The surface this binder covers is formed mainly by two helical stretches, one near each end of the target's chain, together with a neighbouring loop. The target is a Roadblock/LAMTOR2 domain-containing protein from Wickerhamomyces, and the sequence shown may be just one domain of it. The binder is a helical minibinder of 80 residues. All structures and binding changes described here are computed predictions, not experimental observations.

Target sequence: MLHSKNIEDVLVQGLRPVRTTSKSLLAISLITPTGAPLSSHISSQYEGDITTTKLRMFSLLAMNSYINEHGDDQEDGEEGVDDDDDVLAVEVEDYMLYLKRIKGTKFSVVLITEKDYPVGVIRLKMKNLSEAFEELSKFEYVADQ

Starting binder: SGAEREEERRMAIKFRIAPKMMKAEELIEVARAQGLEEEAEEFERELEEIIREYRRPGADLEGVEEDLRELVDELDELTQ

This is the structural model for those sequences.
Amino acid sequence: MLHSKNIEDVLVQGLRPVRTTSKSLLAISLITPTGAPLSSHISSQYEGDITTTKLRMFSLLAMNSYINEHGDDQEDGEEGVDDDDDVLAVEVEDYMLYLKRIKGTKFSVVLITEKDYPVGVIRLKMKNLSEAFEELSKFEYVADQ
Amino acid sequence: SGAEREEERRMAIKFRIAPKMMKAEELIEVARAQGLEEEAEEFERELEEIIREYRRPGADLEGVEEDLRELVDELDELTQ
């Protein structure tokens, strides 16, 4: 059984700034097929702007937008598909929401960024996150309450 | 079950290591953005070898963690 701290440490690394841009990453969430968070992290600089409630709402919006874009392809129980470049992008308020299904699992990662964050960096981070979480397909987890 | 506990232990170690692998990937791309293409390719090959061992059944995960720490330190110095 995985510990939530190990999962959160991966999310924290995904949220770390990359020196190639001055634009910011604000928050990250690992979510179930219904959009419920398993684990999340909010950058300390943005805790006044991104509350846990707002992060949950954005994660649900991103998941619903993904389902709307992919229709019936995303039924309950389906594993993530194999397109490493398939990252959903949704603009909300002053932010961008990015979502990627984690290959071989039922889970997704949502990343919240400043507008105009370089997409190449987002794609790299999402690819790395998907690979890091690949083992989730082998184990059941227990969500924190 | 002892086999189940060992599998959980090894997976927890893999999740502990994964952030450093992610950091190394990002630093290699920083090096490319800085114009250090030959150095980035060399480090990329080293990282690929480390990832290959990381994924091998029965891998020496403590050894992987040490090799990765050294690689990340070198990448940090390169990209400063």

Each mutant is built from the current lead and compared with it, beginning with the starting binder.

Problem: In what direction, if any, would p.Pro19Gly, in the binder's first helix, move binding to the target?

Solution: Sharply downward, the prediction says. Pro19 rests against the target's Val10 and Gln13, whereas the glycine mutant cannot be placed reliably on the target. Glycine gives up both the nonpolar ring and the backbone rigidity of proline, and either loss could matter.

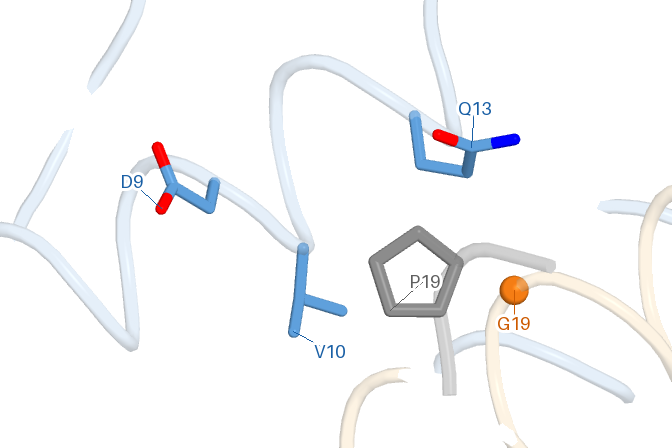
Close-up of p.Pro19Gly with target Asp9, Val10 and Gln13, showing the old side chain in gray, the new one in orange and the target's residues in blue. These views use one predicted model apiece and draw its polar contacts as dashes; a bond that most other predictions lack is treated as absent in the text.

Problem: Would the p.Glu25Arg mutant outcompete the current lead for the target?

Solution: Yes, it is predicted to. Glu25, in the first helix, lies against the target's Asn128 but brings its negative charge close to the target's Glu131. Arginine keeps the Asn128 contact and forms a salt bridge with Glu131. Turning repulsion into attraction probably explains the gain, and this mutant becomes the current lead.

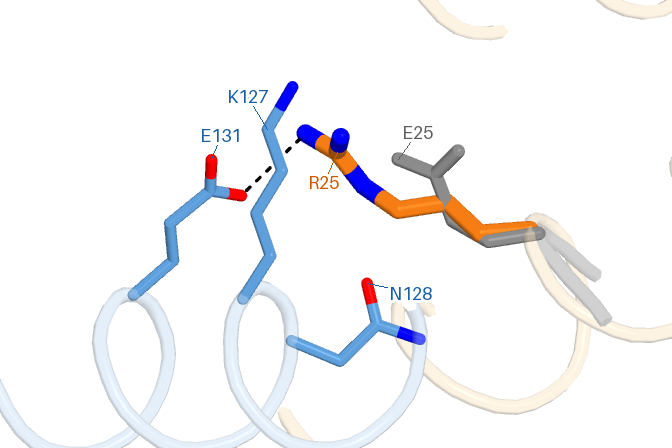
Close-up of p.Glu25Arg with target Lys127, Asn128 and Glu131.

Problem: The claim is that the p.Pro19Met mutant and the current lead bind the target about equally. True or false?

Solution: False; the mutant is predicted to bind far worse. In this lead, Pro19 nestles against the target's Asp9, Val10 and Gln13, but methionine yields no trustworthy binding arrangement. Since a longer nonpolar side chain fares badly, as glycine does, proline's compact shape or its effect on the helix seems to be what counts.

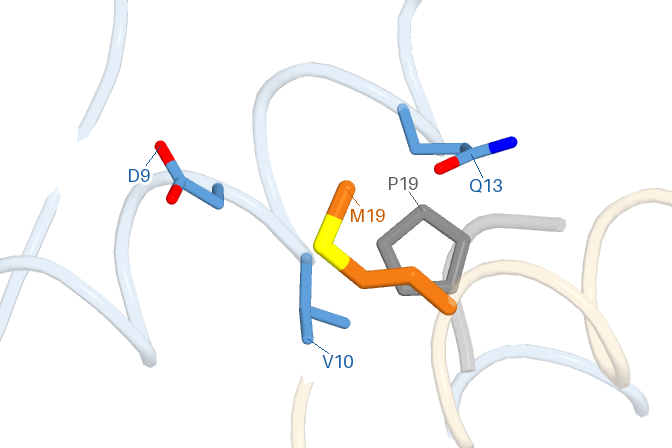
Close-up of p.Pro19Met with target Asp9, Val10 and Gln13.

Problem: Which way, if at all, would p.Lys23Gly shift binding?

Solution: Neither way; predicted binding stays about level. The binder's Lys23 only grazes the target's Gln13, and glycine does the same. The long, charged side chain apparently contributes little here. The current lead keeps its lysine.

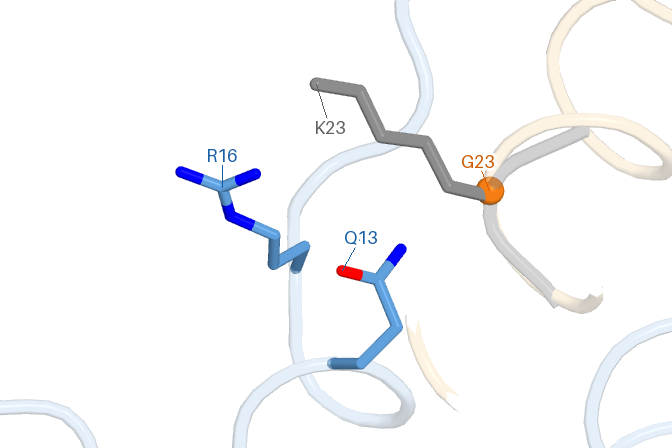
Close-up of p.Lys23Gly with target Gln13 and Arg16.

Problem: Would a mutant carrying p.Tyr54Glu, in the binder's second helix, beat the current lead to the target?

Solution: No, it is expected to lose by a wide margin. Tyr54 just brushes the target's Glu135, and glutamate makes no lasting contact with the target. So faint a contact does not explain so large a drop. The tyrosine ring may support the binder's own fold, and a negative charge may also be unwelcome near this acidic part of the target.

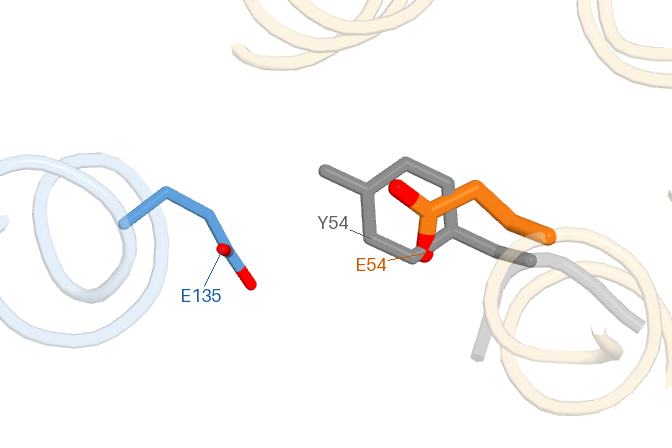
Close-up of p.Tyr54Glu with target Glu135.

Problem: True or false: the p.Met21Arg mutant binds about as well as the current lead?

Solution: False; the mutant is modelled as the better binder. Met21, in the first helix, has no consistent contact with the target, while arginine lightly touches the target's Glu131. Elsewhere, the binder's Met22 gains a backbone hydrogen bond to the target's Asn128, and its Met11 loses contact with the target's Glu135. Another positive charge near the acidic patch plausibly helps. This mutant takes over as the current lead, retaining Arg25.

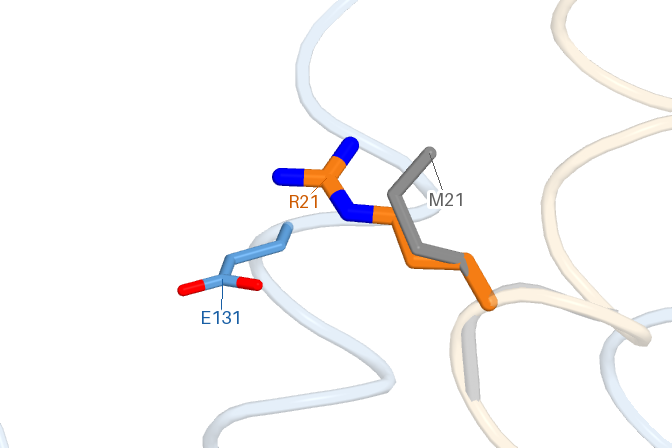
Close-up of p.Met21Arg with target Glu131.

Problem: In what direction, if any, would p.Lys14Arg + p.Met22Ala move binding?

Solution: Steeply downward, by prediction. The binder's Lys14 lies along the target's Glu135 and forms a salt bridge with it, despite the nearby positive charge of target Lys138; arginine hardly reaches Glu135. The binder's Met22 spans the target's Val10, Gln13, Asn128 and Leu129, while alanine touches only Asn128 and loses the backbone hydrogen bond to it.

Other contacts rearrange too: the binder's Glu26 gains a salt bridge to target Arg16, and its Arg55 loses one to target Glu134. Either replacement could cause the drop, since neither is tested alone. Both are discarded.

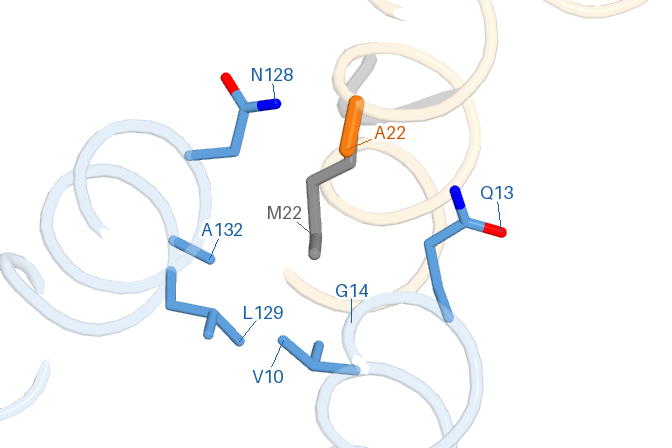
Close-up of p.Met22Ala with target Val10, Gln13, Gly14, Asn128, Leu129 and Ala132.

Problem: Would the p.Ala18Gly mutant outcompete the current lead?

Solution: No, the prediction puts it far behind. The methyl group of Ala18, in the first helix, sits against the target's Ala132, which glycine scarcely touches. The binder's Met22 picks up contact with Ala132 but loses its backbone hydrogen bond to target Asn128. Removing the methyl group probably loosens a snug fit, and glycine also tends to destabilize helices.

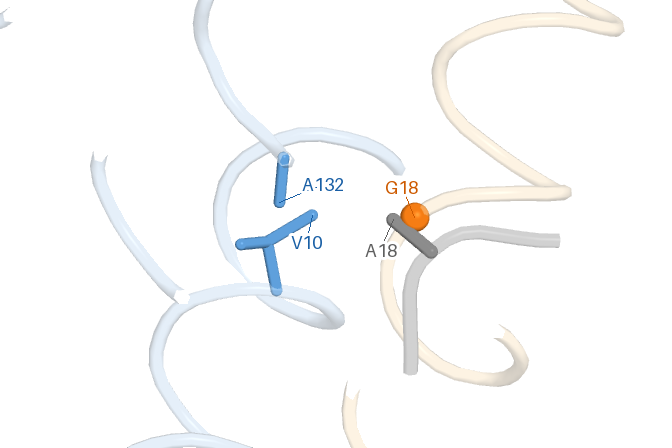
Close-up of p.Ala18Gly with target Val10 and Ala132.

Problem: Suppose someone claims that p.Glu26Tyr leaves binding about where it is. True or false?

Solution: False; computed binding is much worse. Glu26, in the first helix, forms a salt bridge with the target's Lys125, and with tyrosine there is no dependable model of the complex. A bulky, neutral ring cannot make that charge pair and may also fit the space poorly.

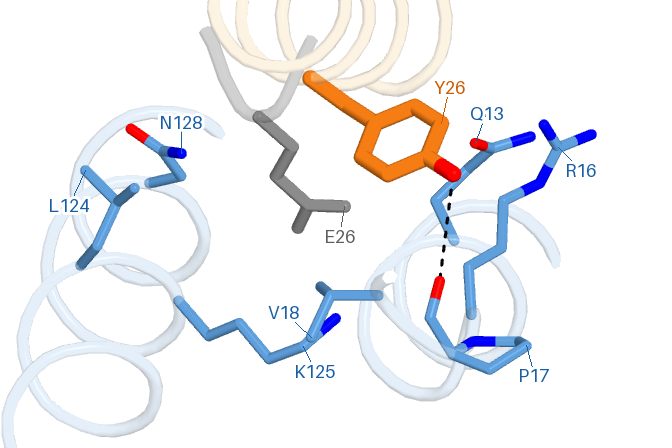
Close-up of p.Glu26Tyr with nearby target residues, including Val18, Leu124, Lys125 and Asn128.

Problem: Where, if anywhere, would p.Phe15Asp take binding?

Solution: A long way down, according to the prediction. Phe15, in the first helix, presses against the target's Leu2, Asn6, Phe133, Glu135 and Leu136. Aspartate keeps only Leu2 and Asn6. The binder's Ala18 also loses contact with target Ala132, and its Pro19 with target Gln13.

New polar contacts, including a salt bridge from binder Arg21 to target Glu134, do not make up the difference. A small, charged side chain is probably a poor filler for this largely nonpolar site.

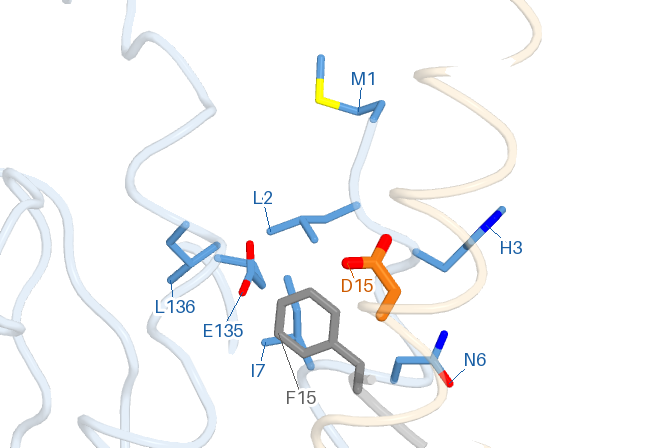
Close-up of p.Phe15Asp with nearby target residues, including Leu2, Asn6, Glu135 and Leu136.

Problem: Would the p.Met11Gln mutant win the target from the current lead?

Solution: No, it is predicted to lose. Met11, in the first helix, leans on the target's Lys138 and Phe139. Glutamine keeps Phe139 and reaches the target's Met1, hydrogen bonding to its backbone. Meanwhile the binder's Lys14 loses its packing and salt bridge with target Glu135. The new hydrogen bond seems a poor trade, suggesting that a nonpolar side chain suits position 11 better.

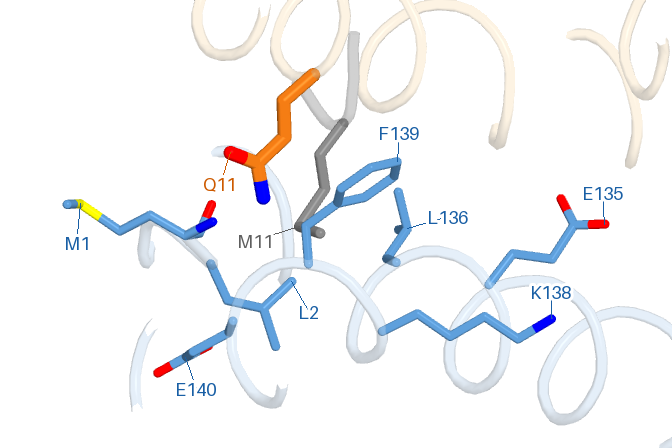
Close-up of p.Met11Gln with nearby target residues, including Met1, Glu135, Lys138 and Phe139.

Problem: True or false: the p.Met11Gln + p.Pro19Phe mutant and the current lead bind about equally?

Solution: False; the mutant is expected to bind far worse. In the lead, Met11 meets the target's Lys138 and Phe139, and Pro19 meets its Asp9, Val10 and Gln13. The double mutant settles into no credible position on the target. Because p.Met11Gln alone does less harm, phenylalanine probably adds to the damage, in keeping with the other replacements of Pro19.

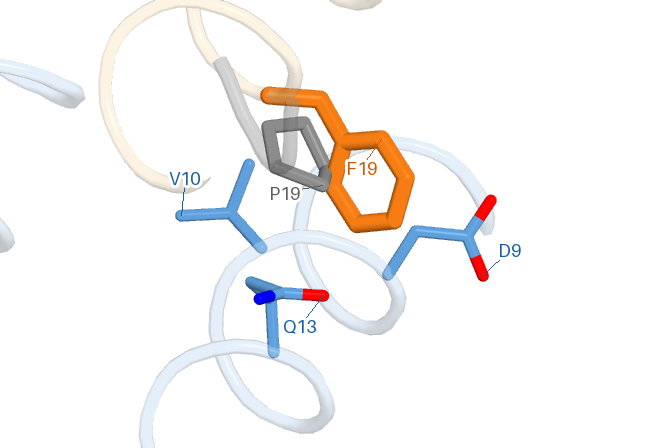
Close-up of p.Pro19Phe with target Asp9, Val10 and Gln13.

Problem: In what direction, if any, would p.Met11Leu + p.Phe15Trp move binding?

Solution: Upward, the prediction says. At binder position 15, tryptophan keeps phenylalanine's contacts with the target's Asn6, Phe133, Glu135 and Leu136, and exchanges Leu2 for Val10. At position 11, leucine rests on the target's Glu135 instead of Lys138 and Phe139. The binder's Met22 also gains contact with target Ala132.

The larger ring may fill the site more fully while leucine keeps position 11 nonpolar, but their contributions cannot be separated. Both are carried into the current lead.

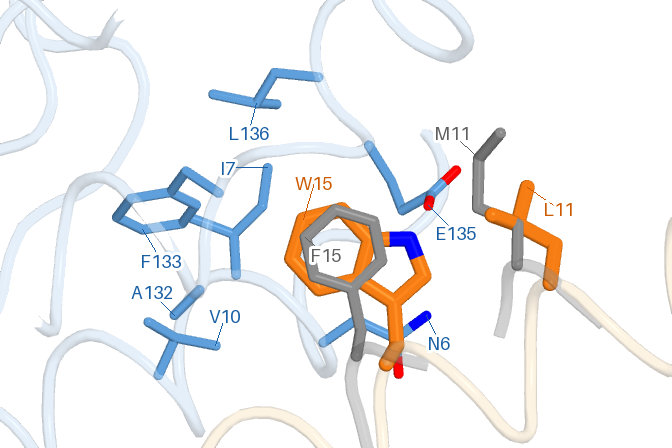
Close-up of p.Met11Leu + p.Phe15Trp with nearby target residues, including Asn6, Val10, Phe133, Glu135 and Leu136.

Problem: Would the p.Glu26Asp mutant outcompete the current lead?

Solution: No, it is modelled as the weaker binder. Aspartate preserves the salt bridge to the target's Lys125, but the binder's Met22 no longer packs against target Asn128. Charge alone is apparently not enough: the shorter side chain may pull the helix out of position, and aspartate favors helices less than glutamate does.

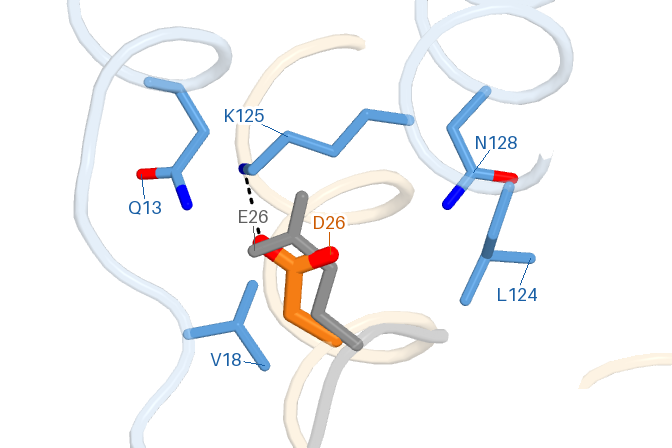
Close-up of p.Glu26Asp with target Gln13, Val18, Leu124, Lys125 and Asn128.

Problem: The claim is that the p.Val30Phe mutant matches the current lead in binding. True or false?

Solution: False; its predicted binding is worse. Val30, in the first helix, skims the target's loop at Val18, Arg19 and Thr20, and phenylalanine packs more firmly on Arg19 and Thr20. However, the binder's Leu11 loses contact with target Glu135, and the salt bridges from binder Lys14 to target Glu135 and binder Arg21 to target Glu131 disappear. Extra bulk at one end may tilt the helix and spoil contacts farther along.

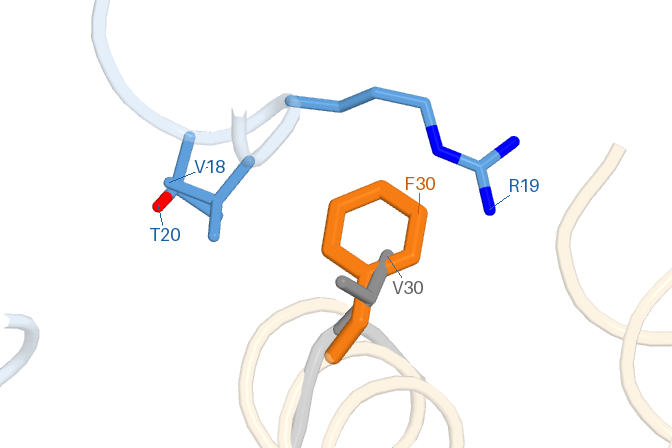
Close-up of p.Val30Phe with target Val18, Arg19 and Thr20.

Problem: Which way, if at all, would p.Tyr54His move binding?

Solution: Downward, by prediction. In this lead, Tyr54 forms a hydrogen bond with the target's Glu134, while histidine keeps no stable contact with the target. The binder also loses Arg21's salt bridge to target Glu131 and Met22's contact with target Ala132. As glutamate also fares poorly here, tyrosine's reach and large ring both seem useful.

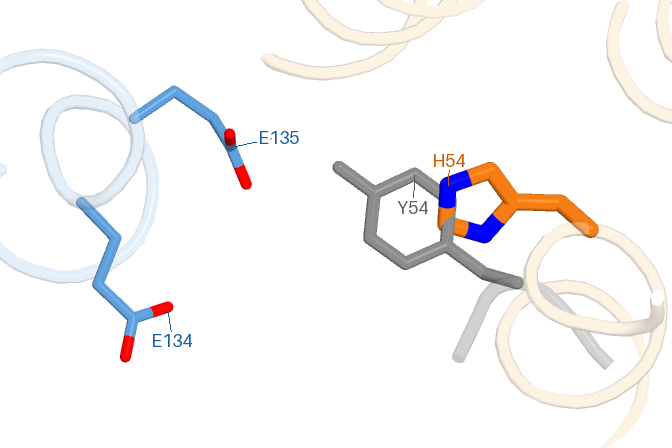
Close-up of p.Tyr54His with target Glu134 and Glu135.

The best design overall is therefore p.Met11Leu + p.Phe15Trp + p.Met21Arg + p.Glu25Arg. It is predicted to bind far better than the starting binder, and its interface is modelled with confidence.

Final binder: SGAEREEERRLAIKWRIAPKRMKARELIEVARAQGLEEEAEEFERELEEIIREYRRPGADLEGVEEDLRELVDELDELTQ

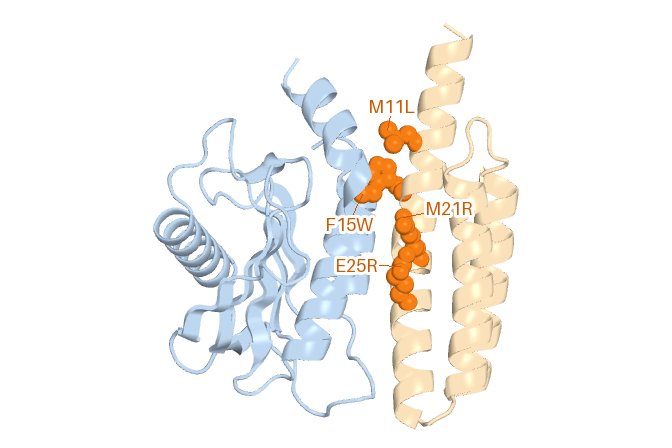
The whole final complex, with the target in pale blue, the binder in pale orange and the side chains that differ from the start as orange spheres.

For this target, the predictions favor an interface carried by the binder's first helix, with a closely fitted nonpolar middle. They favor a large aromatic at binder position 15 against target Phe133 and Leu136, with tryptophan doing well alongside leucine at 11. Alanine at 18 and proline at 19 complete the fit. Met22, spanning the two target helices, and Lys14, paired with target Glu135, look worth keeping, though they are only tested together.

Around that middle, the predictions favor complementary charges: arginines at binder positions 21 and 25 facing target Glu131, and glutamate at 26 facing target Lys125. From the second helix, they favor Tyr54 reaching target Glu134. Binder position 23 appears tolerant.

They disfavor glycine at binder position 18, every tested replacement of Pro19, a small acid at 15, glutamine at 11, a shorter or aromatic side chain at 26, added bulk at 30 and glutamate or histidine at 54. A new local contact appears to help only if the rest of the helix stays well seated.